# Minibinder design against a Rhodococcus DUF732 domain-containing protein

Target, the DUF732 domain-containing protein: MPSGFPGPTEPANVDARGQAFLDELKTKGVTVAGNGEIAISTANYICAAKRQGVPNDQISTFVTANVGSEAAASGAEITAEQAGATAQTYIDAASAKYCS

Starting binder: NERERRIRRKIRKQKILVFLTKLEIIGAKINIKYWKKELQKAIDGDDNDKDEIRRPELKVDVPQEALELNQLLLRARQEVIARLKKQLQ

Predicted starting complex, target first:
């Protein structure tokens, strides 16, 4: 069955908690580029960093840079302040829906 | 002209981000190699205490995730540059 067609409505290689994370981002008004691969990879980083005790400001700085690039790839142009707010949304959503 | 100058400025900003992303990839690869060596030393040692093995295993996770993410970002940033360059044509 998994012949490279895992389902017409789901991004490739996305498990249930990954989908919950993407849904939470959509609920909070965040537009995710492409198949959500960058967003899921961002969530993986957030969870690993939190497990290792990486300072929150370092996590926030790294994710802020990431969301700016993702927004640009989707054609949006956002300020650094908007990127920071979006980054916090990513961190909160990953913590609530993905990092468990 | 002003439009062309704005687009070139955006390209320069993206090129700086590409450079920083490449540095993050290099740093992640160095950290991965270091902590994989520490993990192997813990496995090969006379003391196979799970806490001793787990500590290096945990420290490999962050740079591995950072590496994967930055490789995706690098591709995305290069695509943005390509689109901006098309706007100059």
């Amino acid at each position: 069955m998994p012949s490279g067609f895992p389902g017409p409505t789901e991004p490739a290689n996305v498990d249930a908690r990954g989908q919950a994370f993407l849904d939470e981002l959509k609920t909070k008004g965040v537009t995710v580029a492409g198949n959500g691969e960058i967003a899921i990879s961002t969530a993986n980083y957030i969870c690993a960093a939190k497990r290792q005790g990486v300072p929150n400001d370092q996590i926030s700085t790294f994710v802020t840079a990431n969301v700016g690039s993702e927004a640009a790839a989707s054609g949006a142009e956002i300020t650094a302040e908007q990127a920071g707010a979006t980054a916090q949304t990513y961190i909160d959503a990953a913590s609530a829906k993905y990092c468990s | 002209n002003e439009r062309e100058r704005r687009i070139r400025r955006k390209i320069r900003k993206q090129k700086i981000l590409v450079f920083l992303t490449k540095l993050e990839i290099i740093g992640a690869k160095i950290n991965i190699k270091y902590w994989k060596k520490e993990l192997q030393k813990a496995i090969d040692g006379d003391d196979n205490d799970k806490d001793e093995i787990r500590r290096p295993e945990l420290k490999v996770d962050v740079p591995q995730e950072a590496l994967e993410l930055n490789q995706l970002l690098l591709r995305a940033r290069q695509e943005v540059i390509a689109r901006l360059k098309k706007q100059l044509q």

However plausible they seem, all structures and binding effects here were computed rather than measured.

## 1. L72A and R83K

Once L72A and R83K were made, the predicted interaction with the target was undermined. The binder's Leu72, on helix 2, had rested against target Glu37 and Ile38, while its Arg83 had no consistent partner. Shrinking the leucine was the likelier cause, but the mutant could not be placed reliably and neither swap was tested alone. The starting design remained the reference.

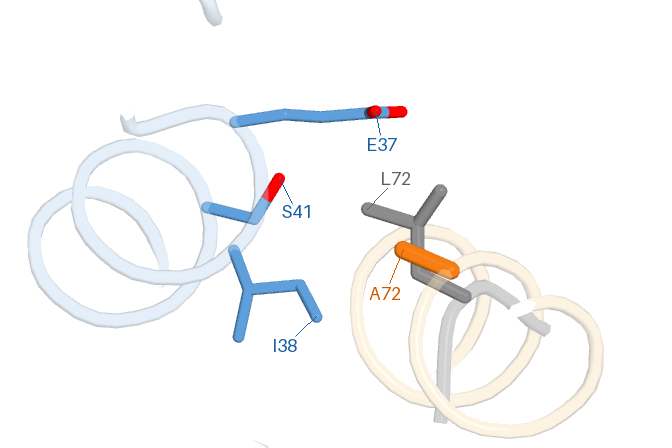
L72A beside target Glu37, Ile38 and Ser41, with the old side chain gray, the new one orange and target residues blue. Dashes in these pictures mark polar contacts in a single prediction; a bond that most other predictions lack is treated as absent in the text.

## 2. E68R

Computed for E68R: tighter binding to the target. Glu68, on the binder's helix 2, had only grazed target Ser41, whereas arginine formed a salt bridge with target Glu37. Replacing a negative charge with a long, positive side chain near this acid probably explained the gain. The mutant became the reference.

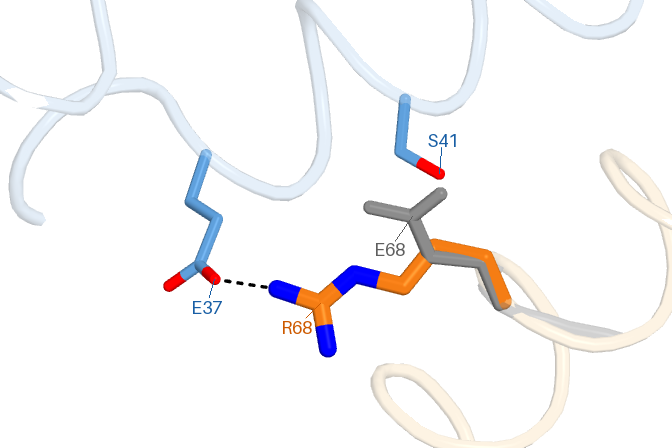
E68R with target Glu37 and Ser41.

## 3. R77L

The R77L mutant was judged highly beneficial for predicted binding. Arg77, on the binder's helix 2, had hydrogen-bonded to target Ser69; leucine lay against target Ala72 and Ala73 instead. These alanines offer a small nonpolar surface, which apparently suited leucine better than a charged group.

Helix 1 of the binder also engaged: Lys13 paired with target Glu77, and Gln14 met target Ala72 and hydrogen-bonded to its backbone. Although the binder's Leu69 lost touch with target Phe62, R77L was carried forward.

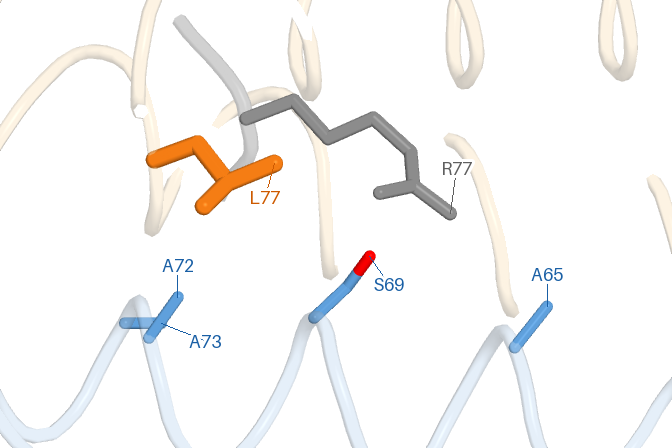
R77L with target Ala65, Ser69, Ala72 and Ala73.

## 4. K59R and V80A

Introduced together, K59R and V80A were about neutral for predicted binding. On the binder's helix 2, Arg59 leaned on target Gln52 as lysine had, and Ala80 kept valine's contact with target Ala73. The binder's Arg83 gained a hydrogen bond to the backbone of that alanine, while its Gln14 and Leu77 stopped packing against target Ala72. These changes may have offset each other, and the reference was kept.

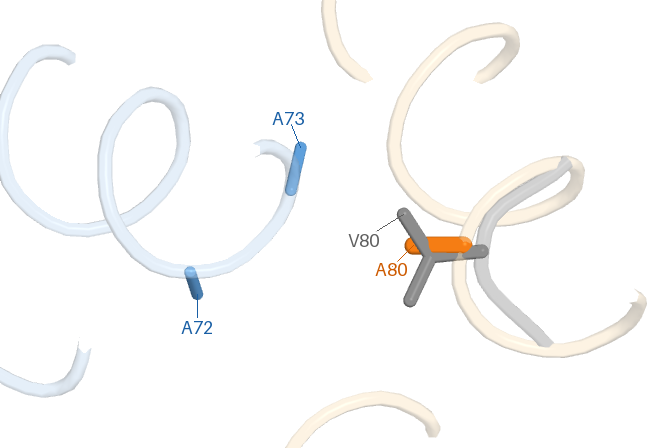
V80A with target Ala72 and Ala73.

## 5. K59H

With K59H, the modelled complex stayed about as stable as before. Histidine sat against target Gln52, just as lysine and arginine had, suggesting that this contact did not need a long, charged side chain. The reference retained Lys59.

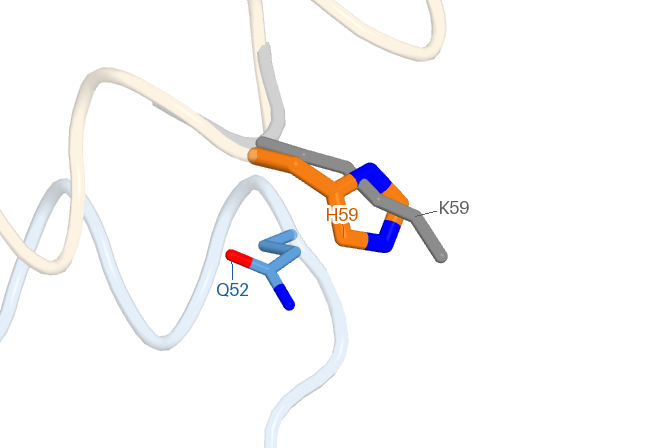
K59H with target Gln52.

## 6. E24A and L73P

Once E24A and L73P were made, the predicted interaction was severely undermined. The binder's Glu24, on helix 1, had merely brushed target Phe62, but its Leu73 had nestled among target Ile38, Asn66, Ser69 and Glu70. No dependable binding arrangement emerged for the mutant. Proline lacks the backbone NH needed for helical hydrogen bonding, so it may have distorted helix 2 while also removing leucine's packing. That made it the main suspect, though unproven, and both swaps were dropped.

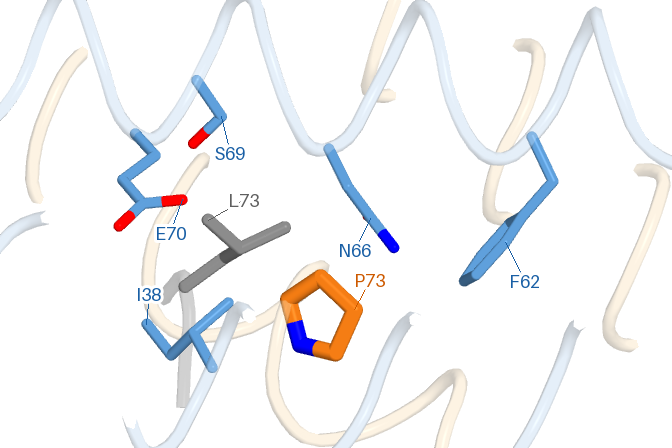
L73P with target Ile38, Phe62, Asn66, Ser69 and Glu70.

## 7. L17F and E65Q

Computed for L17F with E65Q: essentially unaltered binding. On the binder's helix 1, Leu17 had skimmed target Ser69 and Ala72, and the larger phenylalanine settled against both, as well as Gly68. On helix 2, Gln65 preserved glutamate's packing with target Asn44 and Tyr45, which suggested that the contact did not depend on charge. The added aromatic surface brought no net benefit in this pairing, and the reference stood.

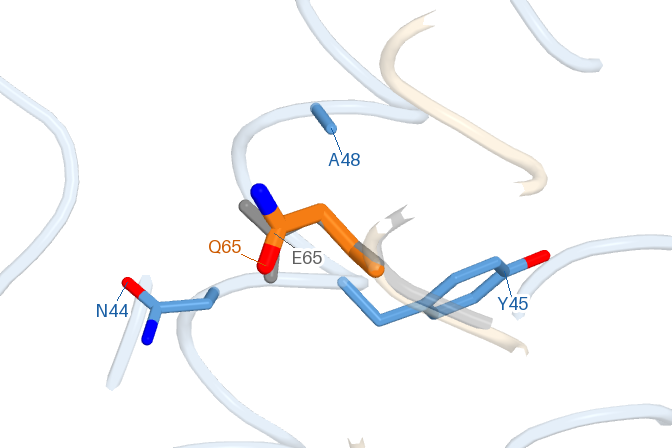
E65Q with target Asn44, Tyr45 and Ala48.

## 8. Q14R and D61E

The mutant carrying Q14R and D61E was judged beneficial for predicted binding. The binder's Arg14 kept glutamine's packing and backbone hydrogen bond with target Ala72. It also reached into the adjoining target loop, hydrogen-bonding to the backbone of Ala76 and forming a salt bridge with Glu77.

On the binder's helix 2, Asp61 had by then been only loosely in touch with target Ala48 and Arg51; the longer glutamate made a salt bridge with that arginine. Each swap supplied a complementary charge, so either could have contributed. Both entered the reference.

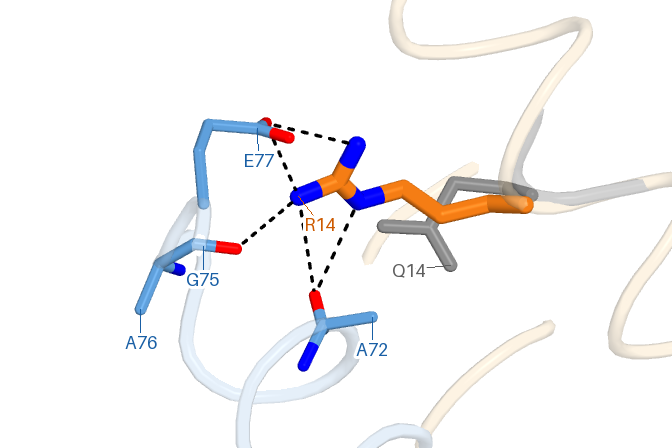
Q14R with target Ala72, Gly75, Ala76 and Glu77.

## 9. L69H and L77Q

Introduced into this binder, L69H and L77Q were a major setback for predicted binding. The binder's Leu69 had packed against target Ser41, Thr42 and Asn66, with a backbone hydrogen bond to Ser41. Histidine hydrogen-bonded to that serine but packed only on Asn66. At binder position 77, glutamine hardly reached target Ala73, where leucine had covered both Ala72 and Ala73.

The binder shifted, and its Arg14 lost its packing on target Ala72 and its links to Ala76 and Glu77. Polar groups seemed poor substitutes for these leucines, although the blame could not be divided. Neither swap was kept.

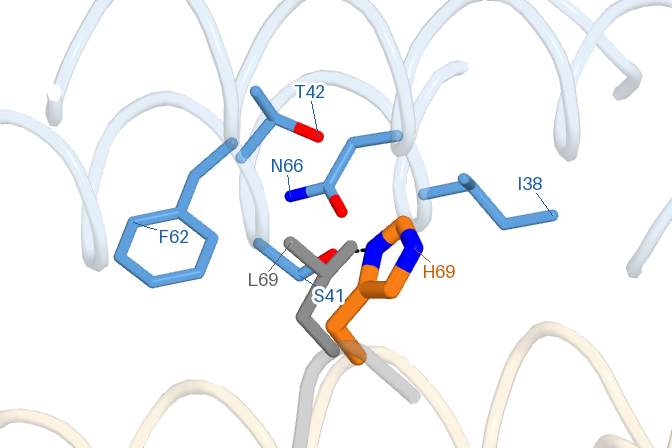
L69H with target Ile38, Ser41, Thr42, Phe62 and Asn66.

## 10. V80Q

With V80Q, the modelled complex held about as well as the reference. Glutamine touched target Ala73, as valine and alanine had, so this binder position appeared tolerant of both size and polarity. The binder's Lys10 also came against target Glu77, and its Arg83 hydrogen-bonded to the backbone of target Ala73, without a clear payoff. Val80 stayed.

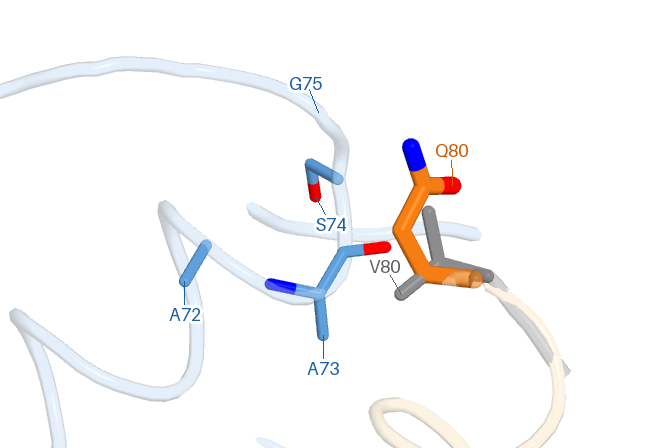
V80Q with target Ala72, Ala73, Ser74 and Gly75.

## 11. E61I and L73D

Once E61I and L73D were made, the predicted interaction was weakened. The binder's Ile61 gave up the salt bridge to target Arg51 and only grazed Ala48. Its Asp73 kept the contact with target Ser69 but lost those with Ile38, Asn66 and Glu70. A short acid was plausibly a poor match for a site flanked by a hydrophobic side chain and another acid, though the swaps were not separated.

Elsewhere, binder Leu58 gained a backbone hydrogen bond with target Gln52, binder Leu69 regained target Phe62, and binder Val62 lost target Ala49. The reference was unchanged.

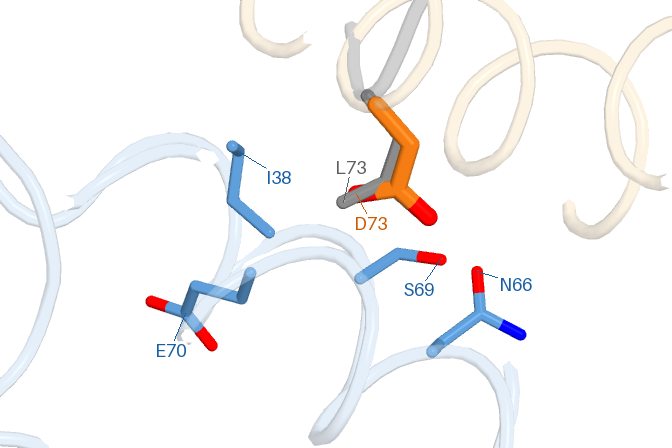
L73D with target Ile38, Asn66, Ser69 and Glu70.

## 12. E61A and P63Y

Computed for E61A with P63Y: tighter binding to the target. The binder's Ala61 surrendered the bridge to target Arg51 and scarcely met Ala48, while neither proline nor tyrosine at binder position 63 had a lasting target contact. Nearby, binder Leu58 settled onto target Arg51 and Gln52, and binder Val62 lost target Tyr45 and Ala49.

The contacts did not readily explain the gain; removing a proline may have let helix 2 sit differently. The bridge at position 61 appeared dispensable, which pointed toward L73D as the problem in the previous mutant. Both swaps joined the reference.

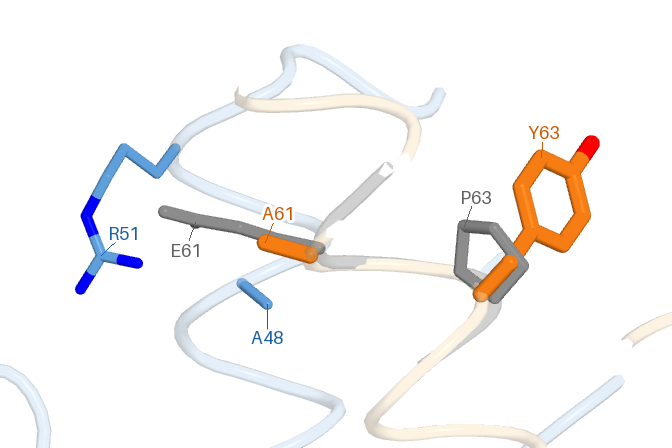
E61A and P63Y with target Ala48 and Arg51.

## 13. R54K

The R54K mutant was judged inconsequential for predicted binding. Neither side chain at this position on the binder's helix 2 engaged the target consistently, and the positive charge was conserved. The reference kept Arg54.

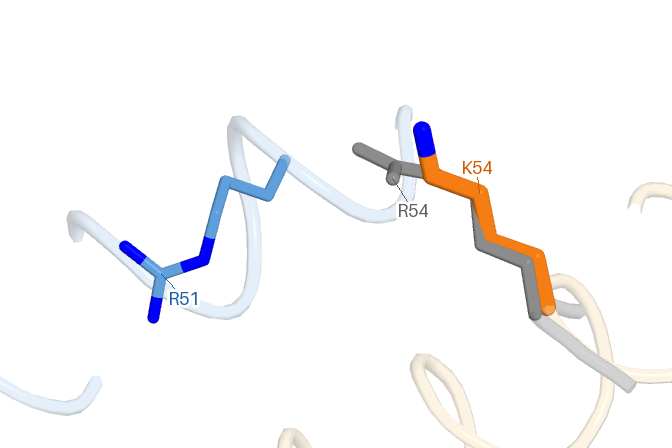
R54K with target Arg51.

## 14. T21E and N70L

Introduced together, T21E and N70L were roughly neutral for predicted binding. On the binder's helix 1, Glu21 hydrogen-bonded to target Ser69, which threonine had only approached. On helix 2, Asn70 had lightly touched target Phe62 and Asn66, and leucine packed against the phenylalanine ring. Both new contacts were chemically reasonable, and it was unclear why they yielded no gain. Neither swap was adopted.

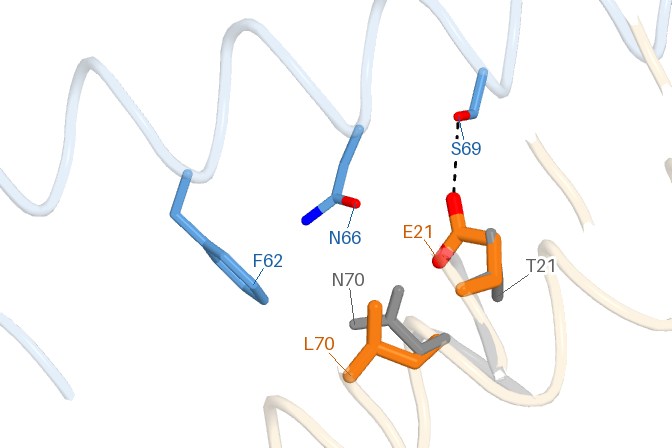
N70L and T21E with target Phe62, Asn66 and Ser69.

## 15. L73I

With L73I, the modelled complex remained about as strong as before. The binder's isoleucine held on to target Ile38 and Asn66 but, unlike leucine, did not pack against Ser69 or Glu70. Alongside the proline and aspartate mutants, this suggested that an aliphatic side chain reaching the first two residues mattered most. Leu73 remained in the reference.

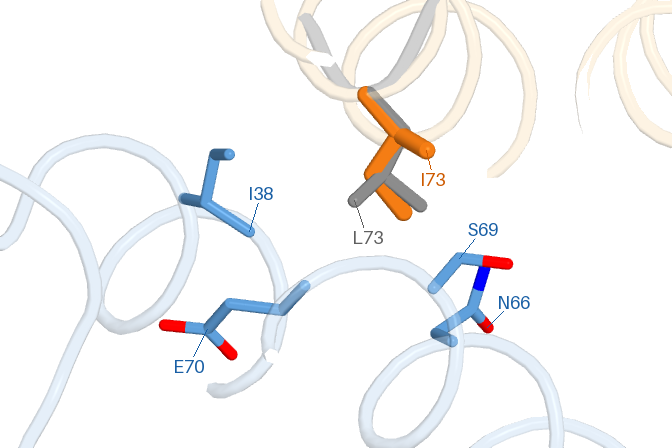
L73I with target Ile38, Asn66, Ser69 and Glu70.

## 16. R68Q and L69F

Once R68Q and L69F were made, the predicted interaction was sharply undermined. The binder's neutral Gln68 lost the salt bridge to target Glu37 and found no stable alternative. Its Phe69 lay against target Ile38 and Asn66, abandoning leucine's contacts with Ser41 and Thr42, perhaps because the ring fitted there poorly.

Binder Val62 recovered target Tyr45, but binder Ala66 lost target Tyr45 and Phe62, and binder Lys13 lost its bridge to target Glu77. Either swap could have driven the decline, and both were discarded.

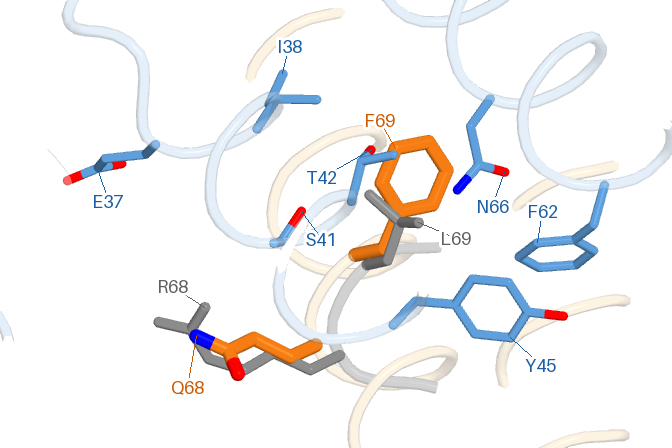
L69F and R68Q with target Glu37, Ile38, Ser41, Thr42, Tyr45, Phe62 and Asn66.

## What the predictions favor

The best design was mutant 12, which differed from the start by Q14R, D61A, P63Y, E68R and R77L. Its interface was modelled with confidence, and its predicted binding was far better than that of the starting binder.

Final binder: NERERRIRRKIRKRKILVFLTKLEIIGAKINIKYWKKELQKAIDGDDNDKDEIRRPELKVAVYQEALRLNQLLLRALQEVIARLKKQLQ

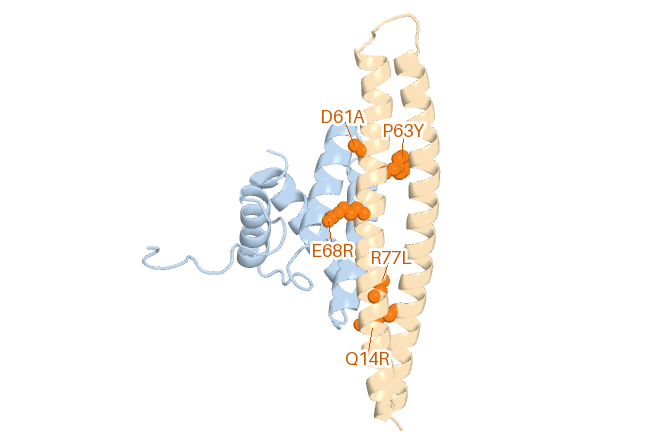
The whole final complex, with the target pale blue, the binder pale orange and side chains that differ from the start as orange spheres.

The predictions favored an aliphatic stripe along the binder's helix 2: Leu69 against target Ser41, Thr42 and Asn66; Leu72 against Glu37 and Ile38; leucine or isoleucine at 73 against Ile38 and Asn66; and Leu77 against Ala72 and Ala73. Binder Leu58, Val62, Glu65 and Ala66 extended this contact across target Asn44 to Gln52.

They also favored positive side chains facing the target's acids, with binder Arg68 at target Glu37, and binder Lys13 and Arg14 at target Glu77. Only R77L and E68R showed their benefit as single swaps. Binder positions 54, 59 and 80 tolerated the changes tried, and position 61 did not need an acid.

The predictions argued against alanine at binder position 72, proline or aspartate at 73, histidine or phenylalanine at 69, and glutamine at 68 or 77, although each was seen only alongside another swap. Overall, they favored keeping the leucine stripe intact and flanking it with basic residues.